User: A helical tyrosine sits prominently in the site this antibody Fv is modelled against, on a Bacillus helix-turn-helix family protein.

Target: MLNTQRIKSLRQENGHSLEYVSKALGLKFKRTYHNVEKGETGLSVEKLKKLSELYGVSINDLIK

Starting Fv: VH: QVQLVQSGAEVKKPGASVKVSCKASGYTSLASEDHWVRQAPGQGLEWMGYIHMALGVTKYAQNFQDRVTMTRDTSISTAYMELSRLRSDDTAVYYCARRIPRPNGSSREDYWGQGTTVTVSS VL: DIVMSQSPSSLSASVGDRVTITCKSSQSLLSSNINKNYLAWYQQKPGKSPKLLIYWASNLASGVPDRFSGSGSGTDFTLTISSLQPEDFATYYCQQQEHTYTFGQGTKLEIK

What touches that tyrosine?

Reply: VH Glu33 and VH Tyr50 meet target Tyr20. All structures and binding effects here are computed estimates awaiting experimental confirmation. Numbering is sequential along each chain, and residues without a VH or VL label are the target's.

User: VL Asn33 grazes Arg11, Gln12 and Leu18. Can the N33D design out-bind the start?

Reply: Yes, by a large predicted margin, making it the running best. The aspartate forms a salt bridge with Arg11, so complementary charge probably explains the gain.

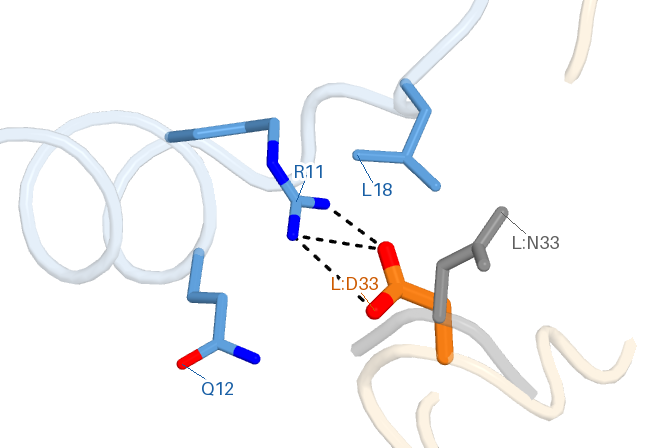
VL N33D, with the old side chain gray, the new orange, and target Arg11, Gln12 and Leu18 blue. Throughout, dashed lines are the polar contacts of just the one model drawn; the description keeps to bonds found in a majority of the models.

User: VH Pro101 rests on Tyr55, VH Asn104 brushes Glu13, and VL Glu98 has no lasting contact. Do P101I, N104S and E98S tighten or loosen binding?

Reply: They tighten predicted binding, and all three carry forward. Isoleucine reaches His16 as well as Tyr55, while neither serine adds contacts. Fuller packing is plausible, though no substitution is isolated.

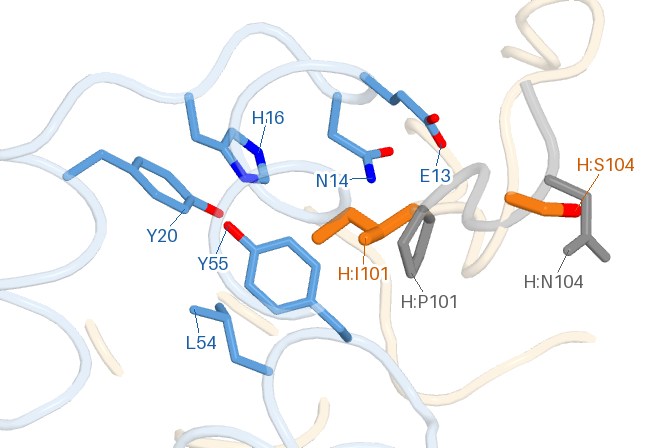
VH P101I and N104S near target Glu13, His16 and Tyr55.

User: VH Glu33 hydrogen-bonds to His16 and Tyr20, VH Arg99 to Asn14's backbone, and VH Gly105's backbone to Glu13. Should E33L with R99L and G105N be avoided?

Reply: Yes, predicted binding drops sharply. All those bonds disappear, although VH Leu33 still touches Tyr20. Leucine side chains cannot hydrogen-bond, which probably suits this polar patch poorly.

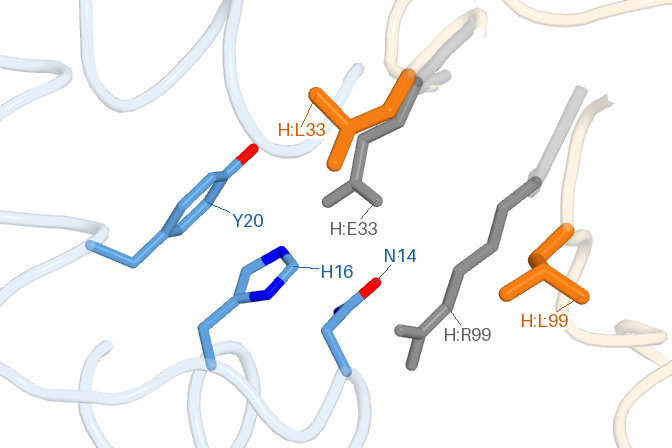
VH E33L and R99L near target Asn14, His16 and Tyr20.

User: VH Ile101 contacts His16 and Tyr55, and VH Arg102's backbone bonds to Asn14. Is the binder improved by I101V with R102N?

Reply: It appears not; predicted binding hardly changes. Valine touches Asn14 and Tyr55, while asparagine keeps the backbone bond and reaches Leu10. A smaller branched hydrophobe seems adequate.

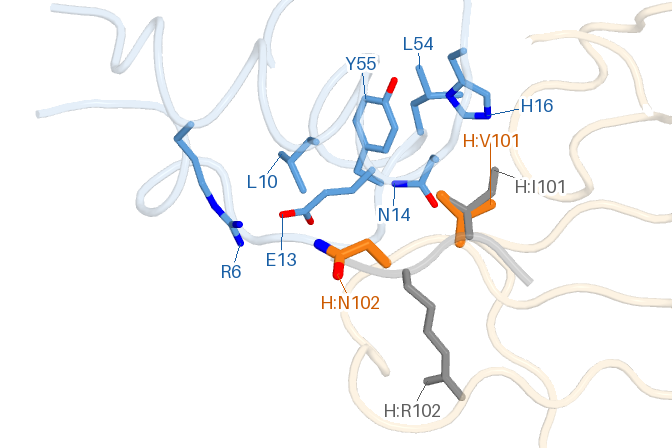
VH I101V and R102N near target Leu10, Asn14 and Tyr55.

User: VH Glu33 bonds to His16 and Tyr20, while VH Leu55 nestles among Ala24, Lys50, Glu53 and Leu54. Can E33K with L55W out-bind the running best?

Reply: No, it is predicted to fall far short. No reliable bound arrangement emerges, so charge reversal and crowding are only possible explanations.

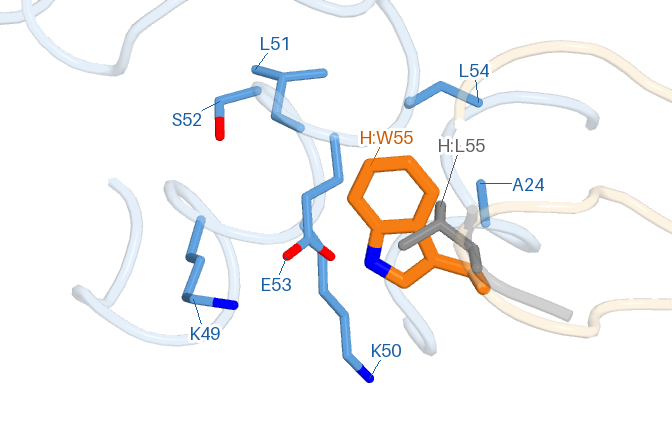
VH L55W laid onto the earlier design's pose, near target Ala24, Lys50, Glu53 and Leu54.

User: VH Pro103 touches target Val57 and bonds through its backbone to Arg6. Does the P103S design bind more tightly or more loosely?

Reply: Neither; it is expected to bind about as well. Serine keeps the Arg6 bond but loses the packing. New bonds from neighbouring loop residues to Glu13 may compensate.

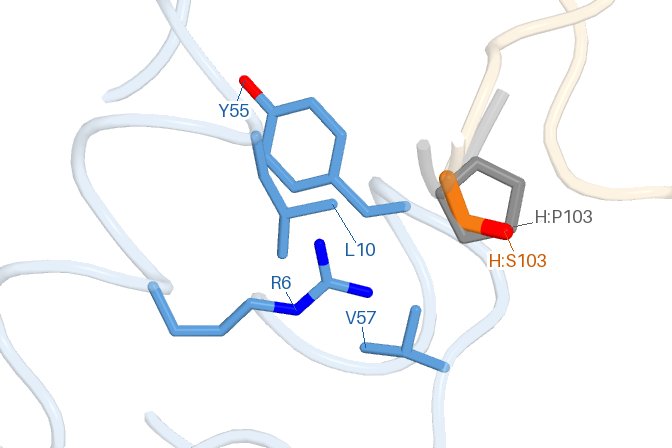
VH P103S near target Arg6 and Val57.

User: VH Val57 touches Lys23 and Ala24, while VH Arg99 and VH Arg102 bond to Asn14. Should V57I with R99N and R102T be avoided?

Reply: Yes, modelled binding drops. Isoleucine lies against Tyr20 and Ala24, but both arginine replacements lose steady contact. Releasing Asn14 is the likely cost.

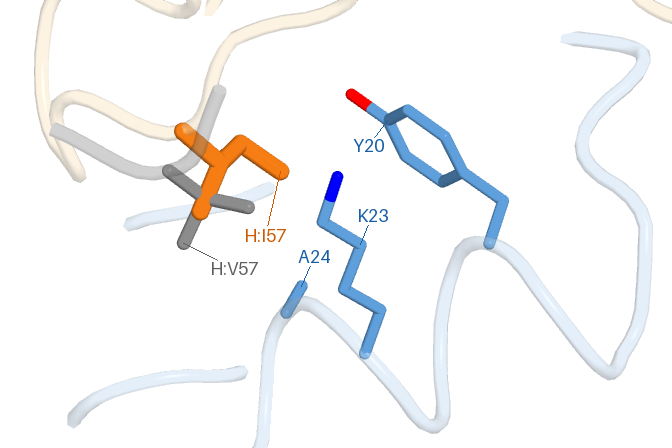
VH V57I near target Tyr20, Lys23 and Ala24.

User: VH Glu33 bonds to His16 and Tyr20, VH Tyr50 leans on Tyr20, and VH Ser104 grazes Glu13. Do E33S, Y50M and S104Y improve the binder?

Reply: It appears not; predicted binding worsens. Methionine retains Tyr20, and the new tyrosine touches Arg6 and bonds to Asp61. That may not repay the glutamate's bonds, which the shorter serine loses.

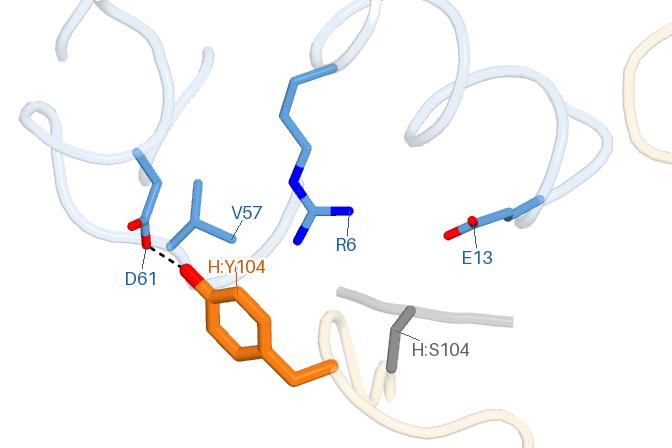
VH S104Y near target Arg6, Glu13 and Asp61.

User: VH Arg99 and VL Tyr38 bond to the backbones of Asn14 and Gly15 respectively, and VH Ile101 contacts His16 and Tyr55. Can R99K with Y38F and I101Q beat the running best?

Reply: No, it falls short in the predictions. Lysine disengages, glutamine keeps only Tyr55, and phenylalanine lies against Gln12, Glu13 and Gly15. Losing both backbone bonds may be responsible.

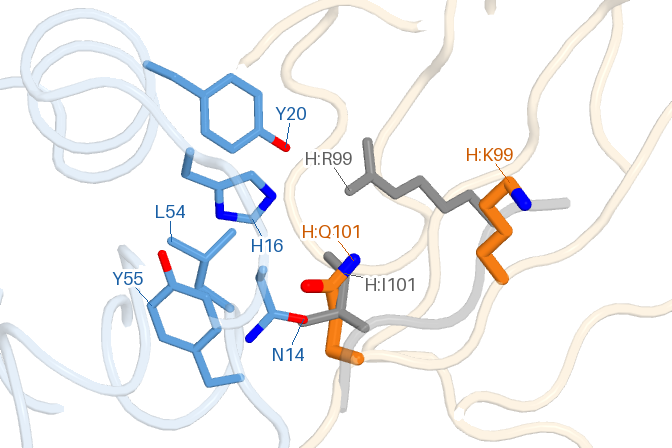
VH I101Q and R99K near target Asn14, His16 and Tyr55.

User: VH His52 bonds to Leu54, VH Gly105 to Glu13, and VL Tyr38 to Gly15. Is binding tighter or looser with H52Q, G105F and Y38W?

Reply: Neither; computed binding is similar. Glutamine bonds to Tyr20, phenylalanine meets Glu13, and tryptophan spans Gly15, His16 and Ser17. These contacts seem to offset the lost bonds.

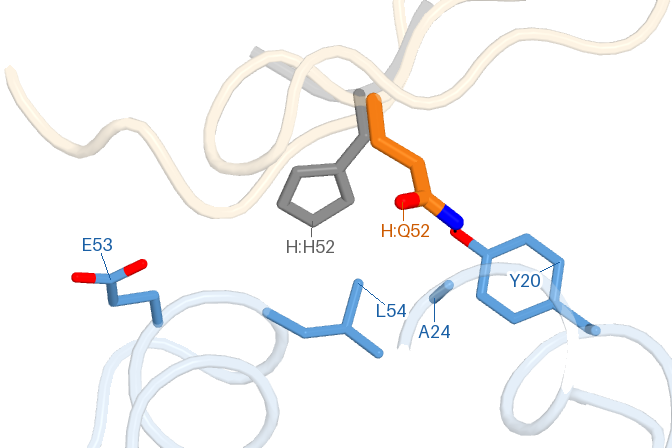
VH H52Q near target Tyr20 and Leu54.

User: VH Pro103 contacts target Arg6 and Val57, while VL Ser31 has no steady partner. Should P103S with S31N be avoided?

Reply: No, the pair boosts predicted binding and joins the running best. Serine keeps the Arg6 bond, asparagine brushes Gln12, and VL Asp33 gains a salt bridge to Lys8, though VH Glu33 releases Tyr20. Since P103S alone ties, S31N appears to make the difference, perhaps by repositioning its loop.

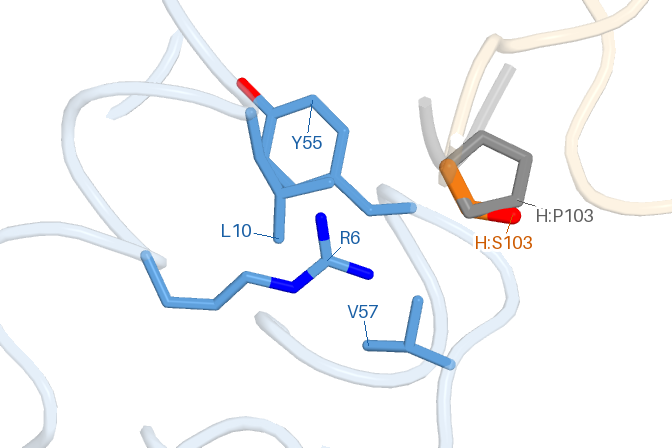
VH P103S near target Arg6, Leu10 and Val57.

User: VL Tyr38 now touches Gln12 and Gly15, bonding to Gln12's backbone. Is Y38H an improvement?

Reply: It appears not; predicted binding stays level. Histidine keeps the bond, suggesting another polar aromatic ring can serve.

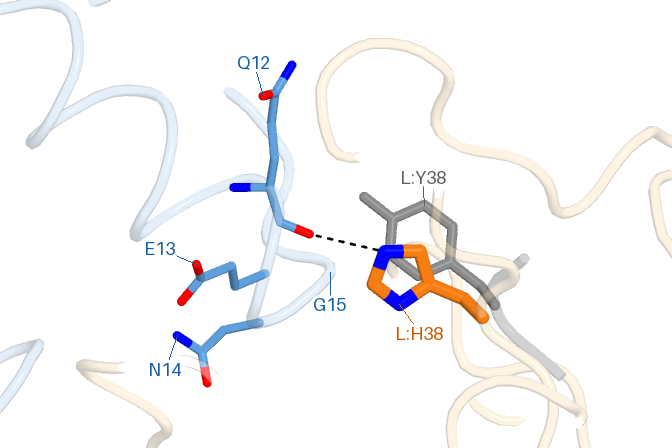
VL Y38H near target Gln12 and Gly15.

User: VH Arg108 only skims Glu13. Can R108T out-bind the running best?

Reply: No, the prediction is a tie. Threonine makes no lasting contact, and there is probably little to lose.

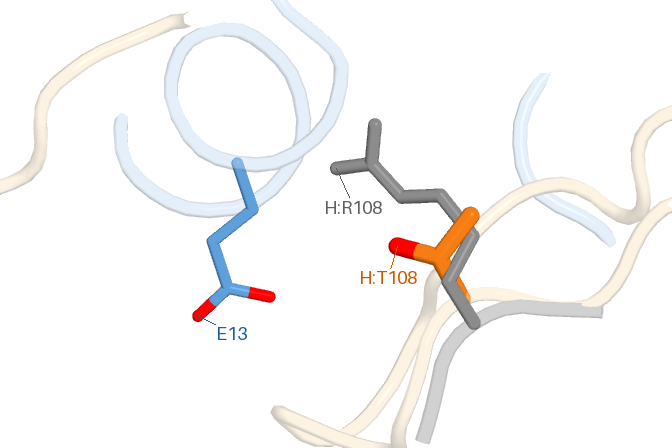
VH R108T near target Glu13.

User: VH Leu55 touches Lys50 and Leu54, VL Trp56 covers Glu13, and VL His99 bonds to the Gly15 and Ser17 backbones. Do L55T, W56N and H99Y tighten or loosen binding?

Reply: They greatly loosen predicted binding. Threonine keeps only Leu54, and asparagine leaves Glu13. Tyrosine retains Ser17 packing and the main-chain bond to Gly15, but loses histidine's side-chain bonds. Any of these losses could contribute.

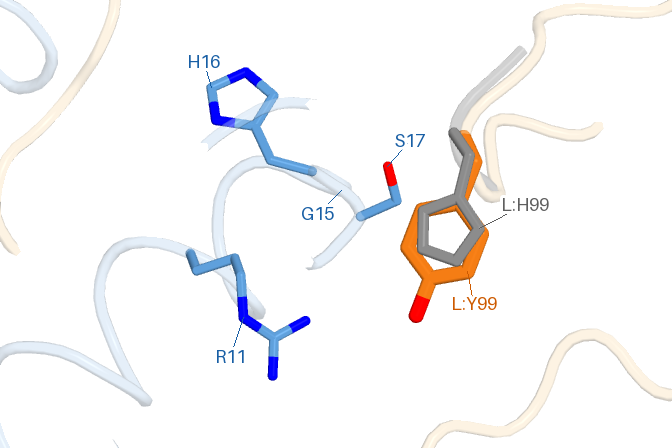
VL H99Y near target Gly15, His16 and Ser17.

User: VH Arg102 bonds through its backbone to Asn14. Should R102L be avoided?

Reply: Not necessarily; the substitution is predicted to be neutral. Leucine keeps that bond, which evidently does not require arginine's side chain.

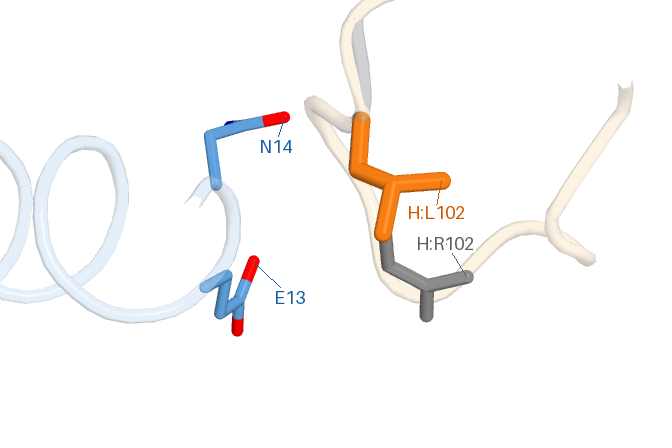
VH R102L near target Glu13 and Asn14.

User: VH Leu55 contacts Lys50 and Leu54, VH Ile101 contacts Asn14 and Tyr55, and VH Arg102 bonds to Asn14. Do L55F, I101N and R102E improve the binder?

Reply: It appears not; modelled binding worsens greatly. Those contacts all persist, and phenylalanine adds Ala24 and Glu53, so the contacts do not explain the drop.

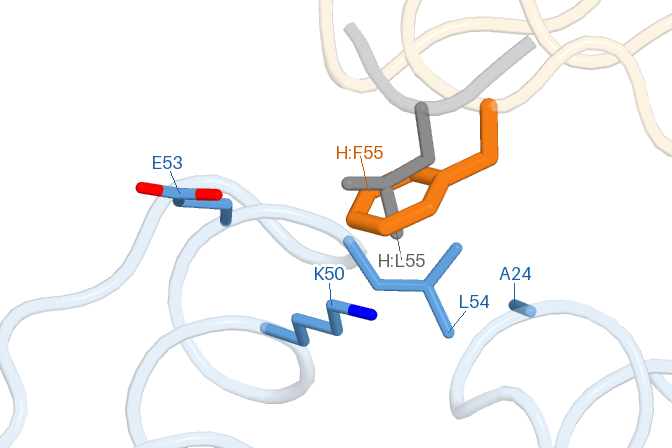
VH L55F near target Ala24, Lys50, Glu53 and Leu54.

User: VL Tyr38 sits against Gln12 and Gly15, bonding to Gln12's backbone. Can Y38L out-bind the running best?

Reply: No, its predicted binding falls short. Leucine merely grazes Gly15, and VL Asp33 loses its Lys8 bridge. A flat ring probably fits this surface better than a branched chain.

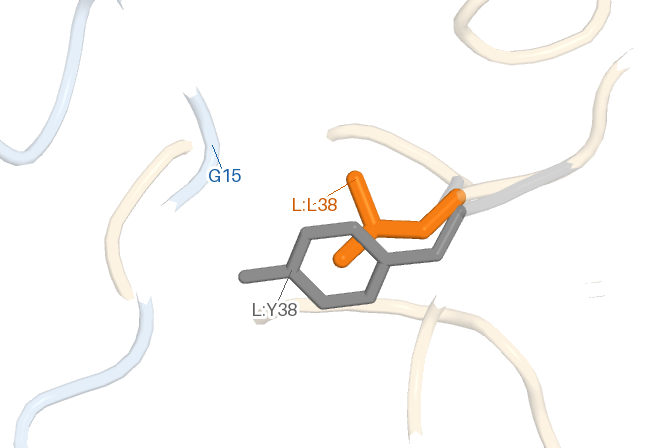
VL Y38L near target Gly15, with the old binder laid onto the new pose.

User: Which design is best overall?

Reply: The one carrying VH P101I, P103S and N104S with VL S31N, N33D and E98S. It is predicted to bind far better than the start, with a confidently modelled interface.

Final Fv: VH: QVQLVQSGAEVKKPGASVKVSCKASGYTSLASEDHWVRQAPGQGLEWMGYIHMALGVTKYAQNFQDRVTMTRDTSISTAYMELSRLRSDDTAVYYCARRIIRSSGSSREDYWGQGTTVTVSS VL: DIVMSQSPSSLSASVGDRVTITCKSSQSLLNSDINKNYLAWYQQKPGKSPKLLIYWASNLASGVPDRFSGSGSGTDFTLTISSLQPEDFATYYCQQQSHTYTFGQGTKLEIK

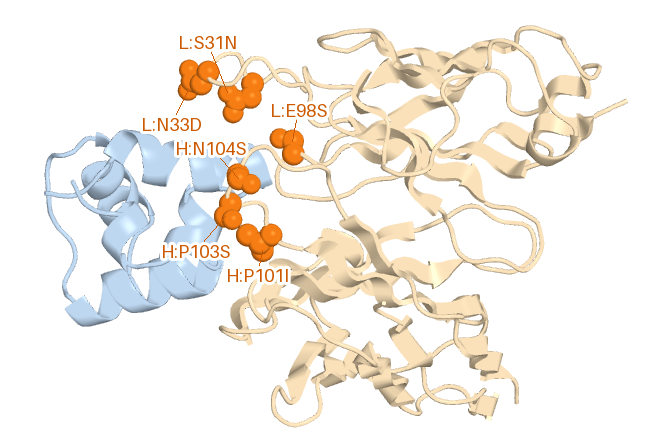
The final complex, with the target pale blue, the binder pale orange and changed side chains as orange spheres.

User: What does this target want from a binder?

Reply: The predictions most clearly favor aspartate at VL 33, near target Lys8 and Arg11, and an aromatic ring at VL 38, where tyrosine and histidine do similarly and leucine is best avoided. VL Asn31 helps alongside VH Ser103.

Combined substitutions suggest, less firmly, keeping a branched hydrophobe at VH 101 against Tyr55, VH Leu55 against Leu54, and VL Trp56 against Glu13. They also favor keeping the hydrogen-bonding side chains of VH Glu33, VH Arg99 and VL His99, although that arginine is not among the final design's main contacts.

VH 102 and VH 103 hydrogen-bond through their backbones and tolerate some change, as does the peripheral VH 108. Added packing alone guarantees nothing, and the predictions disfavor stripping several hydrogen bonds from the target's stretch between Asn14 and Tyr20.